Student: The target is an archaeal type-4 uracil-DNA glycosylase: MISPEKDCRLCALCEGRTNLVLPSGDLESPVVLVGEAPGENEDLQGAPFVGRAGQILNQAMADVGLERSRVMITNTVKCRPPANRDPEQSEMAACRKYLDSELAGRKAVIGLGKSAIRDLLGYEGPLAPIINTRQYIEVCGERILFIPTYHPMACVYRKAAREELRKTLAMVKEEFGL

The starting minibinder is: NKLLEKLFGTDEFDDEEIQEFLKEYLNDPKFQKYLEKFAKDVEKYGMEEILTPEDFKNLMEEFRKTQ

The predicted pose of the binder on its target:
């Protein structure tokens, strides 16, 4: 697994970051959760999903008995985009070598929201038809199970998204003995 | 209201709690700004389906936390 150097400048997101946000949790887990990008709290603390989205993710995991320490958590990009905008395709592409190294050899990858799904699956359509479906992505020559789901922030606005996120987490917990 | 029609399929609701909220807040600049942010978040997080009155009640609860 390769990680960006502290002074990484592969894309323009380096200009606005305070800290690189590297993967957390079990770095050897068969299951990786991939979000979109660091927010303000993630940028300040150097850790993924520690702000409001992280609190919502933690609650959804607790609801199904999945400990955060049993999975690896990362993002498509490692630097906070200005004003929390979505990462651009060129920024995700520049950062992709680190994400590929994080996903290589895993059993399952969970895409949390639109940017992760676009980056990994190449899907740009409506999310609802593909949520909780079993997709497959190719990473480093290997075929890996990919399950798209809603971003934790969608759960603030829609209880149905909360239910789908819980289903995703419960299924993964059971299938992989987590 | 164009944002309400876009998001919820209507700007007239049968729910009394929602009706009372809109009487108080529909023209409030703070709520209008909040609704604009909410609409951007709906698009950002891929919530393309028409939102329900239950979703509106959740929006009301979240807005009130900002007061």
């Amino acid at each position: 697994m390769i990680s960006p150097e502290k002074d990484c400048r592969l894309c323009a997101l380096c200009e606005g970051r305070t800290n690189l946000v590297l993967p957390s949790g079990d770095l050897e887990s068969p299951v990786v959760l991939v979000g979109e990008a660091p927010g303000e709290n993630e940028d300040l603390q150097g850790a993924p999903f520690v702000g409001r989205a992280g609190q919502i993710l933690n609650q959804a995991m607790a609801d199904v008995g999945l400990e955060r320490s049993r999975v690896m958590i990362t993002n498509t990009v490692k630097c906070r985009p200005p004003a929390n905008r979505d990462p651009e395709q060129s920024e995700m592409a520049a950062c992709r070598k680190y994400l590929d190294s994080e996903l290589a050899g895993r059993k399952a990858v969970i895409g949390l929201g639109k940017s992760a799904i676009r980056d990994l699956l190449g899907y740009e359509g409506p999310l609802a038809p593909i949520i909780n479906t079993r997709q497959y992505i190719e990473v480093c020559g290997e075929r890996i199970l990919f399950i798209p789901t809603y971003h934790p922030m969608a759960c603030v606005y829609r209880k149905a998204a909360r239910e789908e996120l819980r289903k995703t987490l419960a299924m993964v917990k059971e299938e992989f003995g987590l | 209201n164009k944002l309400l029609e876009k998001l919820f399929g209507t700007d007239e609701f049968d729910d009394e709690e929602i009706q009372e909220f809109l009487k108080e807040y529909l023209n409030d600049p703070k709520f209008q700004k909040y609704l604009e942010k909410f609409a951007k978040d709906v698009e950002k997080y891929g919530m393309e389906e028409i939102l329900t009155p239950e979703d509106f009640k959740n929006l009301m609860e979240e807005f009130r936390k900002t007061q």

All structures and binding outcomes here are computer predictions, not measurements.

What does the first round's substitution, Met47 to Trp in the binder's loop, do?

Tutor: Predicted binding is about the same, so methionine stays. It lies against the target's Ala154, Tyr157 and Arg158, whereas the bulkier tryptophan keeps only Ala154 and Arg158. Binder Glu62 also slips off target Val156.

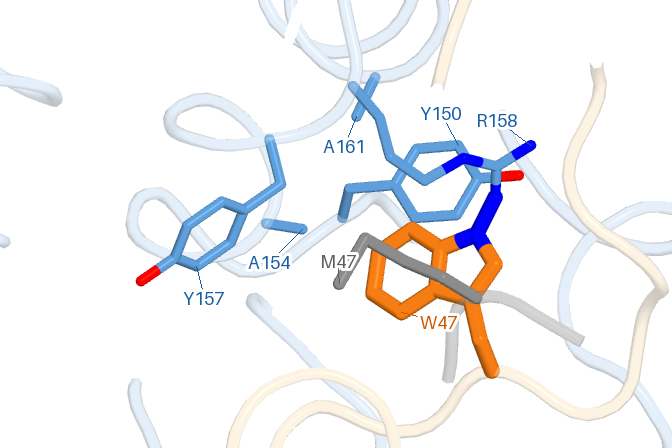
Met47 to Trp, with the old side chain gray, the new one orange and target residues, including Ala154, Tyr157 and Arg158, blue. Throughout, dashed lines are the polar contacts of just the one model drawn; a bond that most other predictions lack is treated as absent in the text.

Student: What about Glu54 to Leu, in helix 4?

Tutor: It is an equally good predicted binder, more or less, and isn't kept. A salt bridge to target Lys159 becomes packing against that lysine, perhaps an even trade.

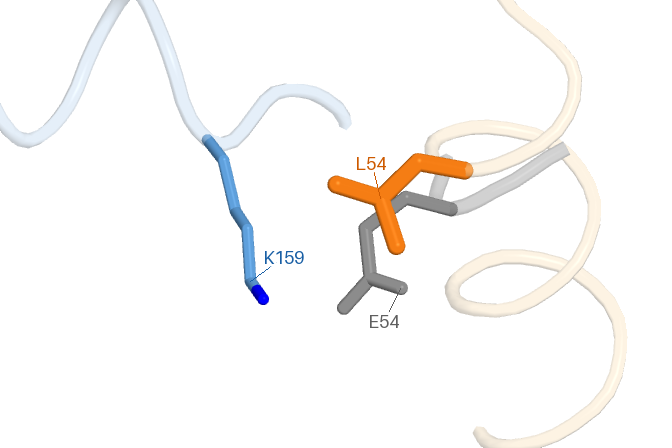
Glu54 to Leu beside target Lys159.

Student: And Glu48 to Asp, in the loop?

Tutor: That is a better predicted binder and becomes the best design so far. Glutamate only grazes the target's Pro126 and Leu127, while aspartate rests on Pro126 and hydrogen-bonds to the Leu127 backbone. The charge is unchanged, so the shorter reach probably fits better. Elsewhere, binder Tyr45 gains target Tyr157, though binder Asp55 loses its salt bridge to target Arg158.

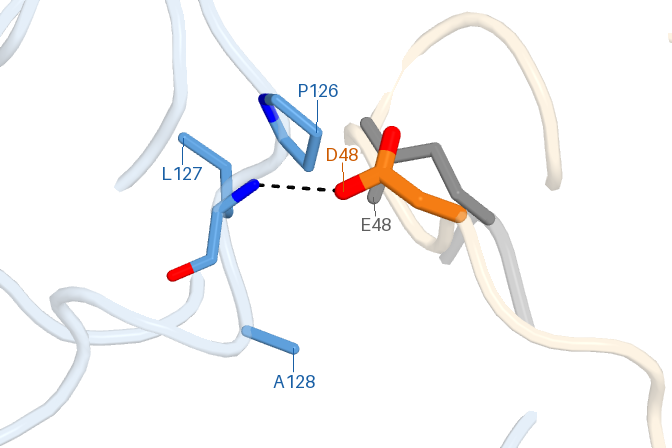
Glu48 to Asp near target Pro126, Leu127 and Ala128.

Student: Suppose a round combines Asp48 to Asn with Asp55 to Pro and Glu62 to Val in helix 4?

Tutor: The result is a far poorer predicted binder and is dropped. It has no reliable placement, so its contacts are unknown. Asp55 had touched target Arg158 and hydrogen-bonded to the Lys159 backbone. Proline may distort the helix, and removing acids may suit this basic surface badly, but no substitution is isolated.

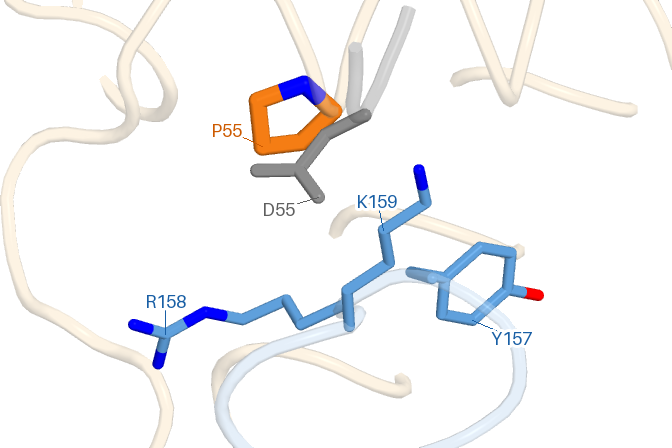
Asp55 to Pro near target Tyr157, Arg158 and Lys159.

Student: How does Leu51 to Met fare in the loop?

Tutor: The prediction hardly moves, and leucine stays. Both hydrophobic side chains lean on target Arg158, and gains elsewhere come with a loss.

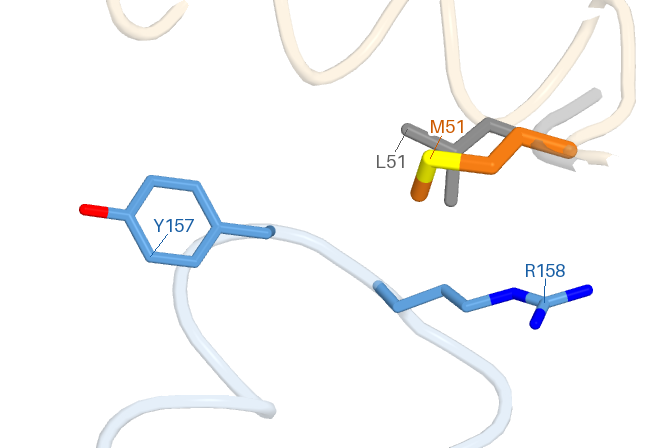
Leu51 to Met beside target Tyr157 and Arg158.

Student: Tyr45 to His, in helix 3?

Tutor: This variant is a poorer predicted binder, so tyrosine remains. Its ring covers the target's His151, Met153, Ala154 and Tyr157. Smaller, more polar histidine may fill that patch less well, though the variant's position is too uncertain to tell.

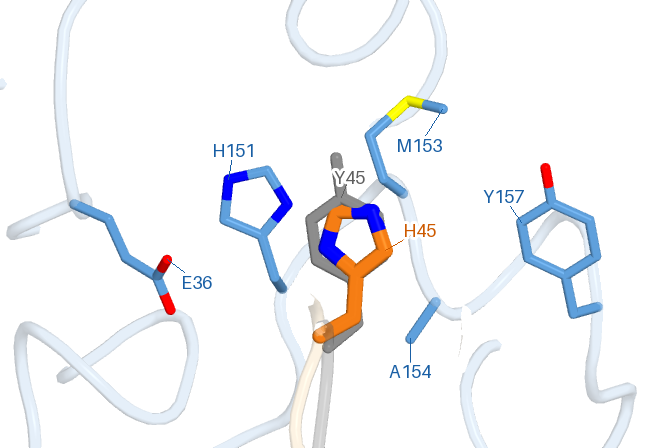
Tyr45 to His among target His151, Met153, Ala154 and Tyr157.

Student: What happens with Ile50 to Tyr, in the loop?

Tutor: It is a comparable predicted binder and isn't adopted. Either side chain merely brushes target Arg158, so the ring apparently has little to engage.

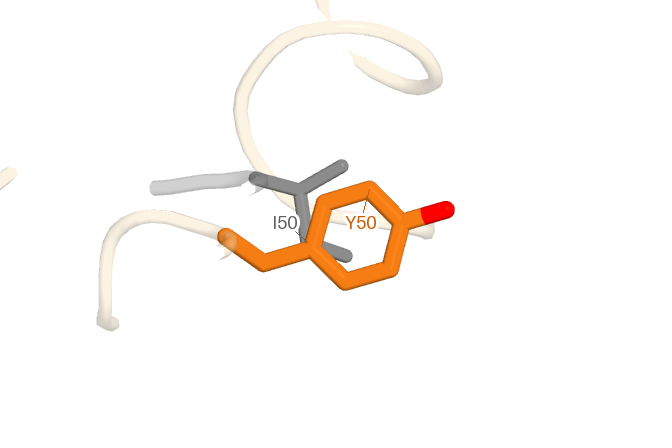
Ile50 to Tyr, with no target residue close enough to draw.

Student: And Lys44 to Asp, in helix 3?

Tutor: With aspartate, the design is a poorer predicted binder, so lysine stays. It forms salt bridges with the target's Glu36 and Asp86 and a hydrogen bond to the Asn84 backbone. The variant can't be placed reliably, but those acids would be expected to repel aspartate.

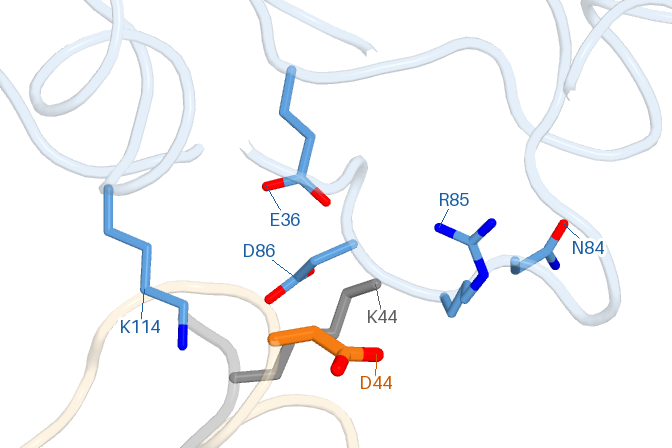
Lys44 to Asp near target Glu36, Asn84 and Asp86.

Student: What does Glu49 to Val do in the loop?

Tutor: It gives a poorer predicted binder and is set aside. Glutamate sits against target Ala128 and pairs with the charge of Arg158, while valine only skims that arginine. Losing both reach and charge probably explains the drop.

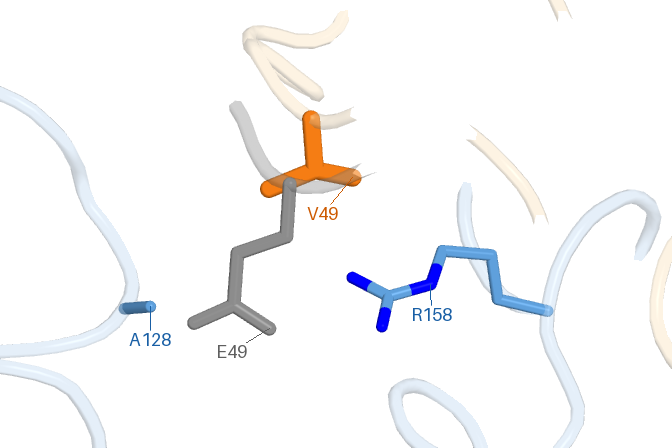
Glu49 to Val beside target Ala128 and Arg158.

Student: How about Leu51 to Phe in the loop, with Asn58 to Leu in helix 4?

Tutor: Together they make a better predicted binder, now the best design so far. Phenylalanine keeps target Arg158 and adds Tyr157. Leu58 trades asparagine's hydrogen bond to the target's Val156 backbone for packing along Arg158, Lys159 and Arg162, whose long side chains offer nonpolar surface despite their charged tips. Broader packing plausibly helps, though neither substitution can be credited alone. Meanwhile, target Arg158 switches its salt bridge from binder Glu49 to Asp55, and binder Leu59 reaches target Tyr157.

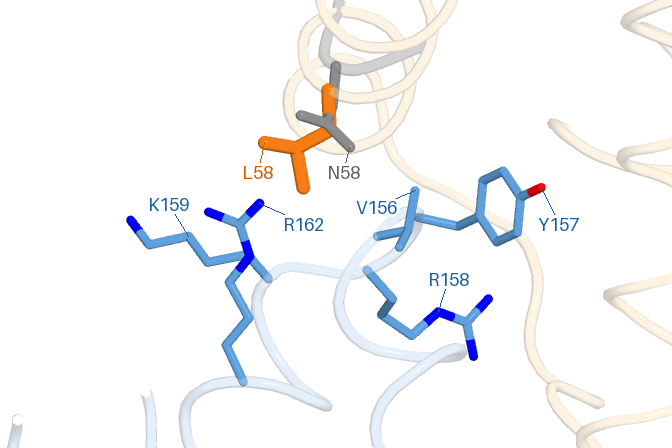
Asn58 to Leu near target Val156, Arg158, Lys159 and Arg162.

Student: What if Lys44 to Asp is paired with Glu49 to Arg?

Tutor: That design is a much poorer predicted binder, and neither change is kept. No dependable structure emerges, but both reversals could bring like charges together: Asp44 by the target's Glu36 and Asp86, and Arg49 by its Arg158.

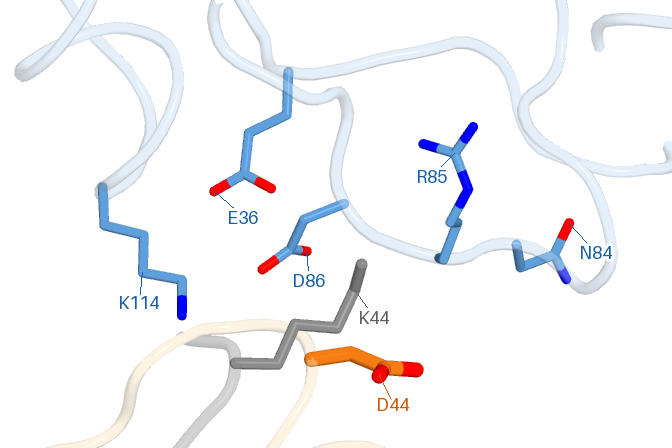
Lys44 to Asp with target Glu36, Asn84 and Asp86.

Student: And Phe38 to Pro with Glu43 to Tyr, both in helix 3?

Tutor: This is a far poorer predicted binder, also discarded. Phe38 had rested on target Tyr157, and Glu43 had a backbone hydrogen bond with target Lys114. The new contacts are uncertain. Proline removes an aromatic ring and may break the helix, but tyrosine could contribute too.

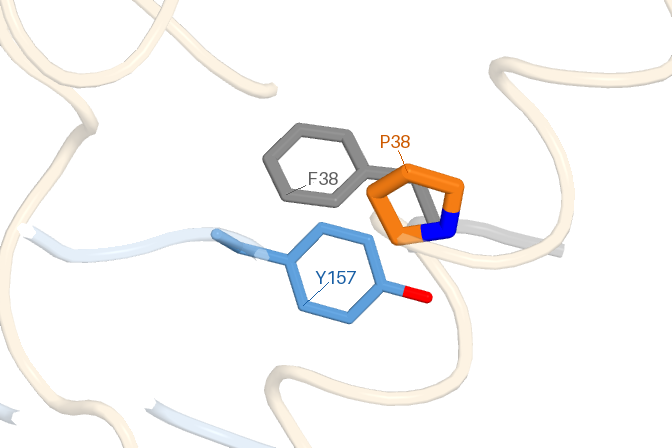
Phe38 to Pro beside target Tyr157.

Student: What comes of Tyr34 to Phe, in the same helix?

Tutor: It is a better predicted binder and takes over as the best design so far. Tyrosine grazes target Tyr157, and phenylalanine, lacking the hydroxyl, has no lasting target contact, so direct contacts don't explain the gain. It may be indirect, since binder Leu58 now also meets Tyr157, although binder Lys65 comes near the like-charged target Arg52.

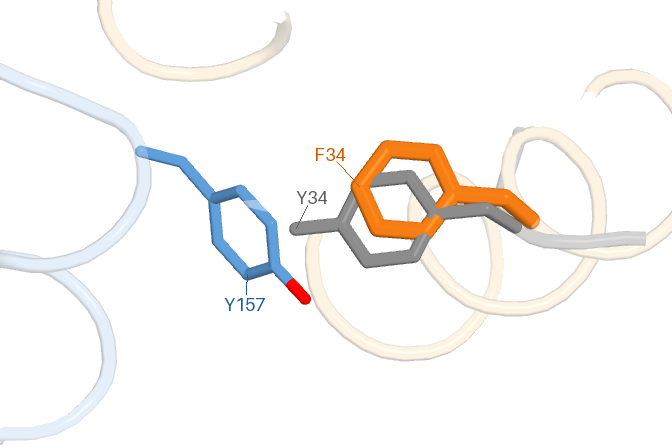
Tyr34 to Phe near target Tyr157.

Student: Take Phe38 to Ile, Glu43 to Tyr and Tyr45 to Asn together. What then?

Tutor: They yield a much poorer predicted binder and aren't carried forward. Gone are the rings that met target Tyr157, from position 38, and His151 and Met153, from 45. Lost packing is a plausible cause, but the variant has no trustworthy placement and the effects can't be separated.

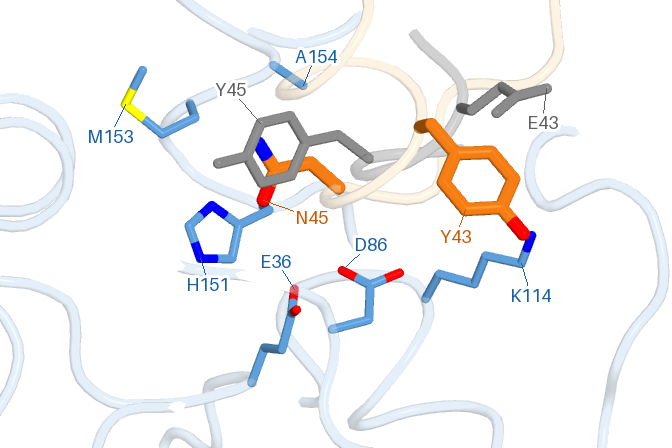
Tyr45 to Asn and Glu43 to Tyr near target Lys114, His151 and Met153.

Student: Lys37 to Ser with Lys44 to Ile, again in helix 3?

Tutor: The variant is a far poorer predicted binder, so both lysines stay. Serine gives up just a glancing touch on target Tyr157. Isoleucine loses the salt bridges to the target's Glu36 and Asp86 and the hydrogen bond to Asn84, which seems the likelier cause and fits the earlier result with aspartate. Binder Met47 also loses target Arg158.

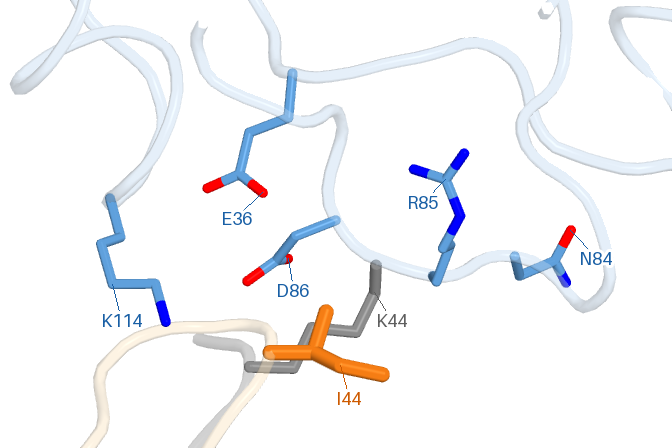
Lys44 to Ile near target Glu36, Asn84 and Asp86.

Student: What about Lys2 to Glu and Leu7 to Tyr in helix 1, plus Leu59 to Ser in helix 4?

Tutor: That is a better predicted binder, and all three are kept. The contacts don't show why. Positions 2 and 7 have no stable hold on the target before or after, serine mostly gives up leucine's packing on target Tyr157, and binder Asp55 loses its salt bridge to target Arg158.

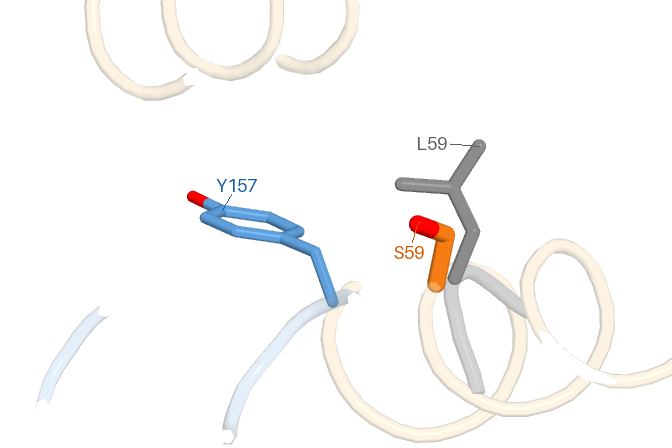
Leu59 to Ser beside target Tyr157.

Student: And Asp41 to Val and Tyr45 to Val in helix 3, with Asp55 to Val in helix 4?

Tutor: This round's design is a much poorer predicted binder and is left behind. Its placement is unresolved, but valine's side chain cannot replace the hydrogen bonds from Asp41 to target Tyr157 or from Asp55 to the target's Lys159 backbone, nor match the ring of Tyr45. Any of these losses could matter.

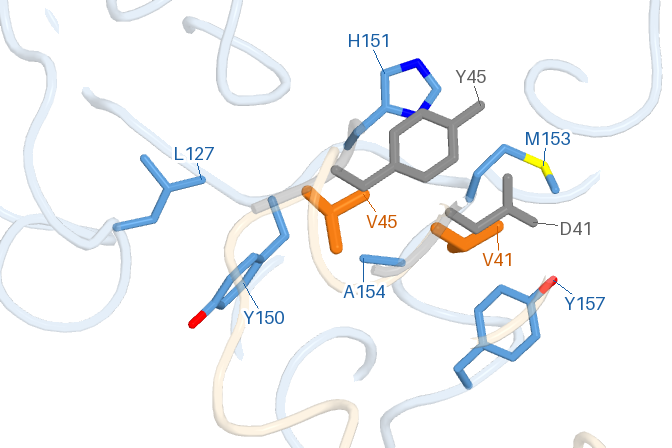
Tyr45 to Val and Asp41 to Val, laid onto the earlier design's pose, near target His151, Met153 and Tyr157.

Student: Which design is best overall?

Tutor: The one carrying Lys2 to Glu, Leu7 to Tyr, Tyr34 to Phe, Glu48 to Asp, Leu51 to Phe, Asn58 to Leu and Leu59 to Ser. It is a far better predicted binder than the start, with a confidently modelled interface: NELLEKYFGTDEFDDEEIQEFLKEYLNDPKFQKFLEKFAKDVEKYGMDEIFTPEDFKLSMEEFRKTQ

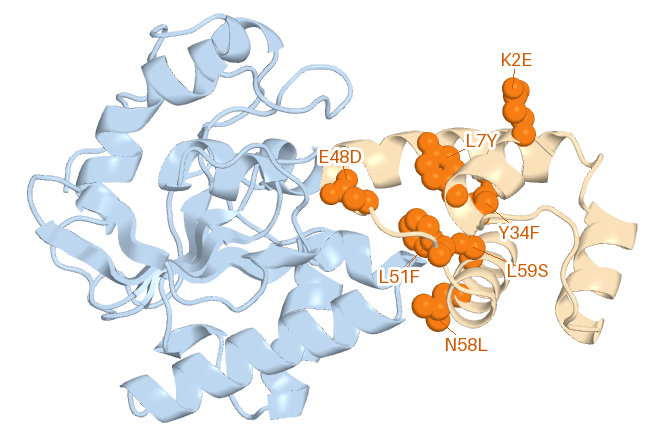
The final complex, with the target pale blue, the binder pale orange and side chains that differ from the start as orange spheres.

Student: So what does this target want from a binder?

Tutor: The predictions favor hydrophobic packing around the target's Tyr157 and Arg158, supplied by binder Phe38, Met47, Phe51 and Leu58, and a tyrosine at 45 against target His151 and Met153. They favor matched charges too: binder Lys44 facing target Glu36 and Asp86, and binder Glu49 and Glu62 facing target Arg158 and Arg52, respectively. Short aspartates at 41, 48 and 55 provide hydrogen bonds to the target's Tyr157 and the backbones of Leu127 and Lys159. Just off the interface, phenylalanine is preferred to tyrosine at 34.

They argue against an acid at 44, valine at 49 and histidine at 45. Combined substitutions also suggest, less directly, avoiding an uncharged residue at 44, a positive one at 49, prolines in the contacting helices, and loss of the rings at 38 and 45.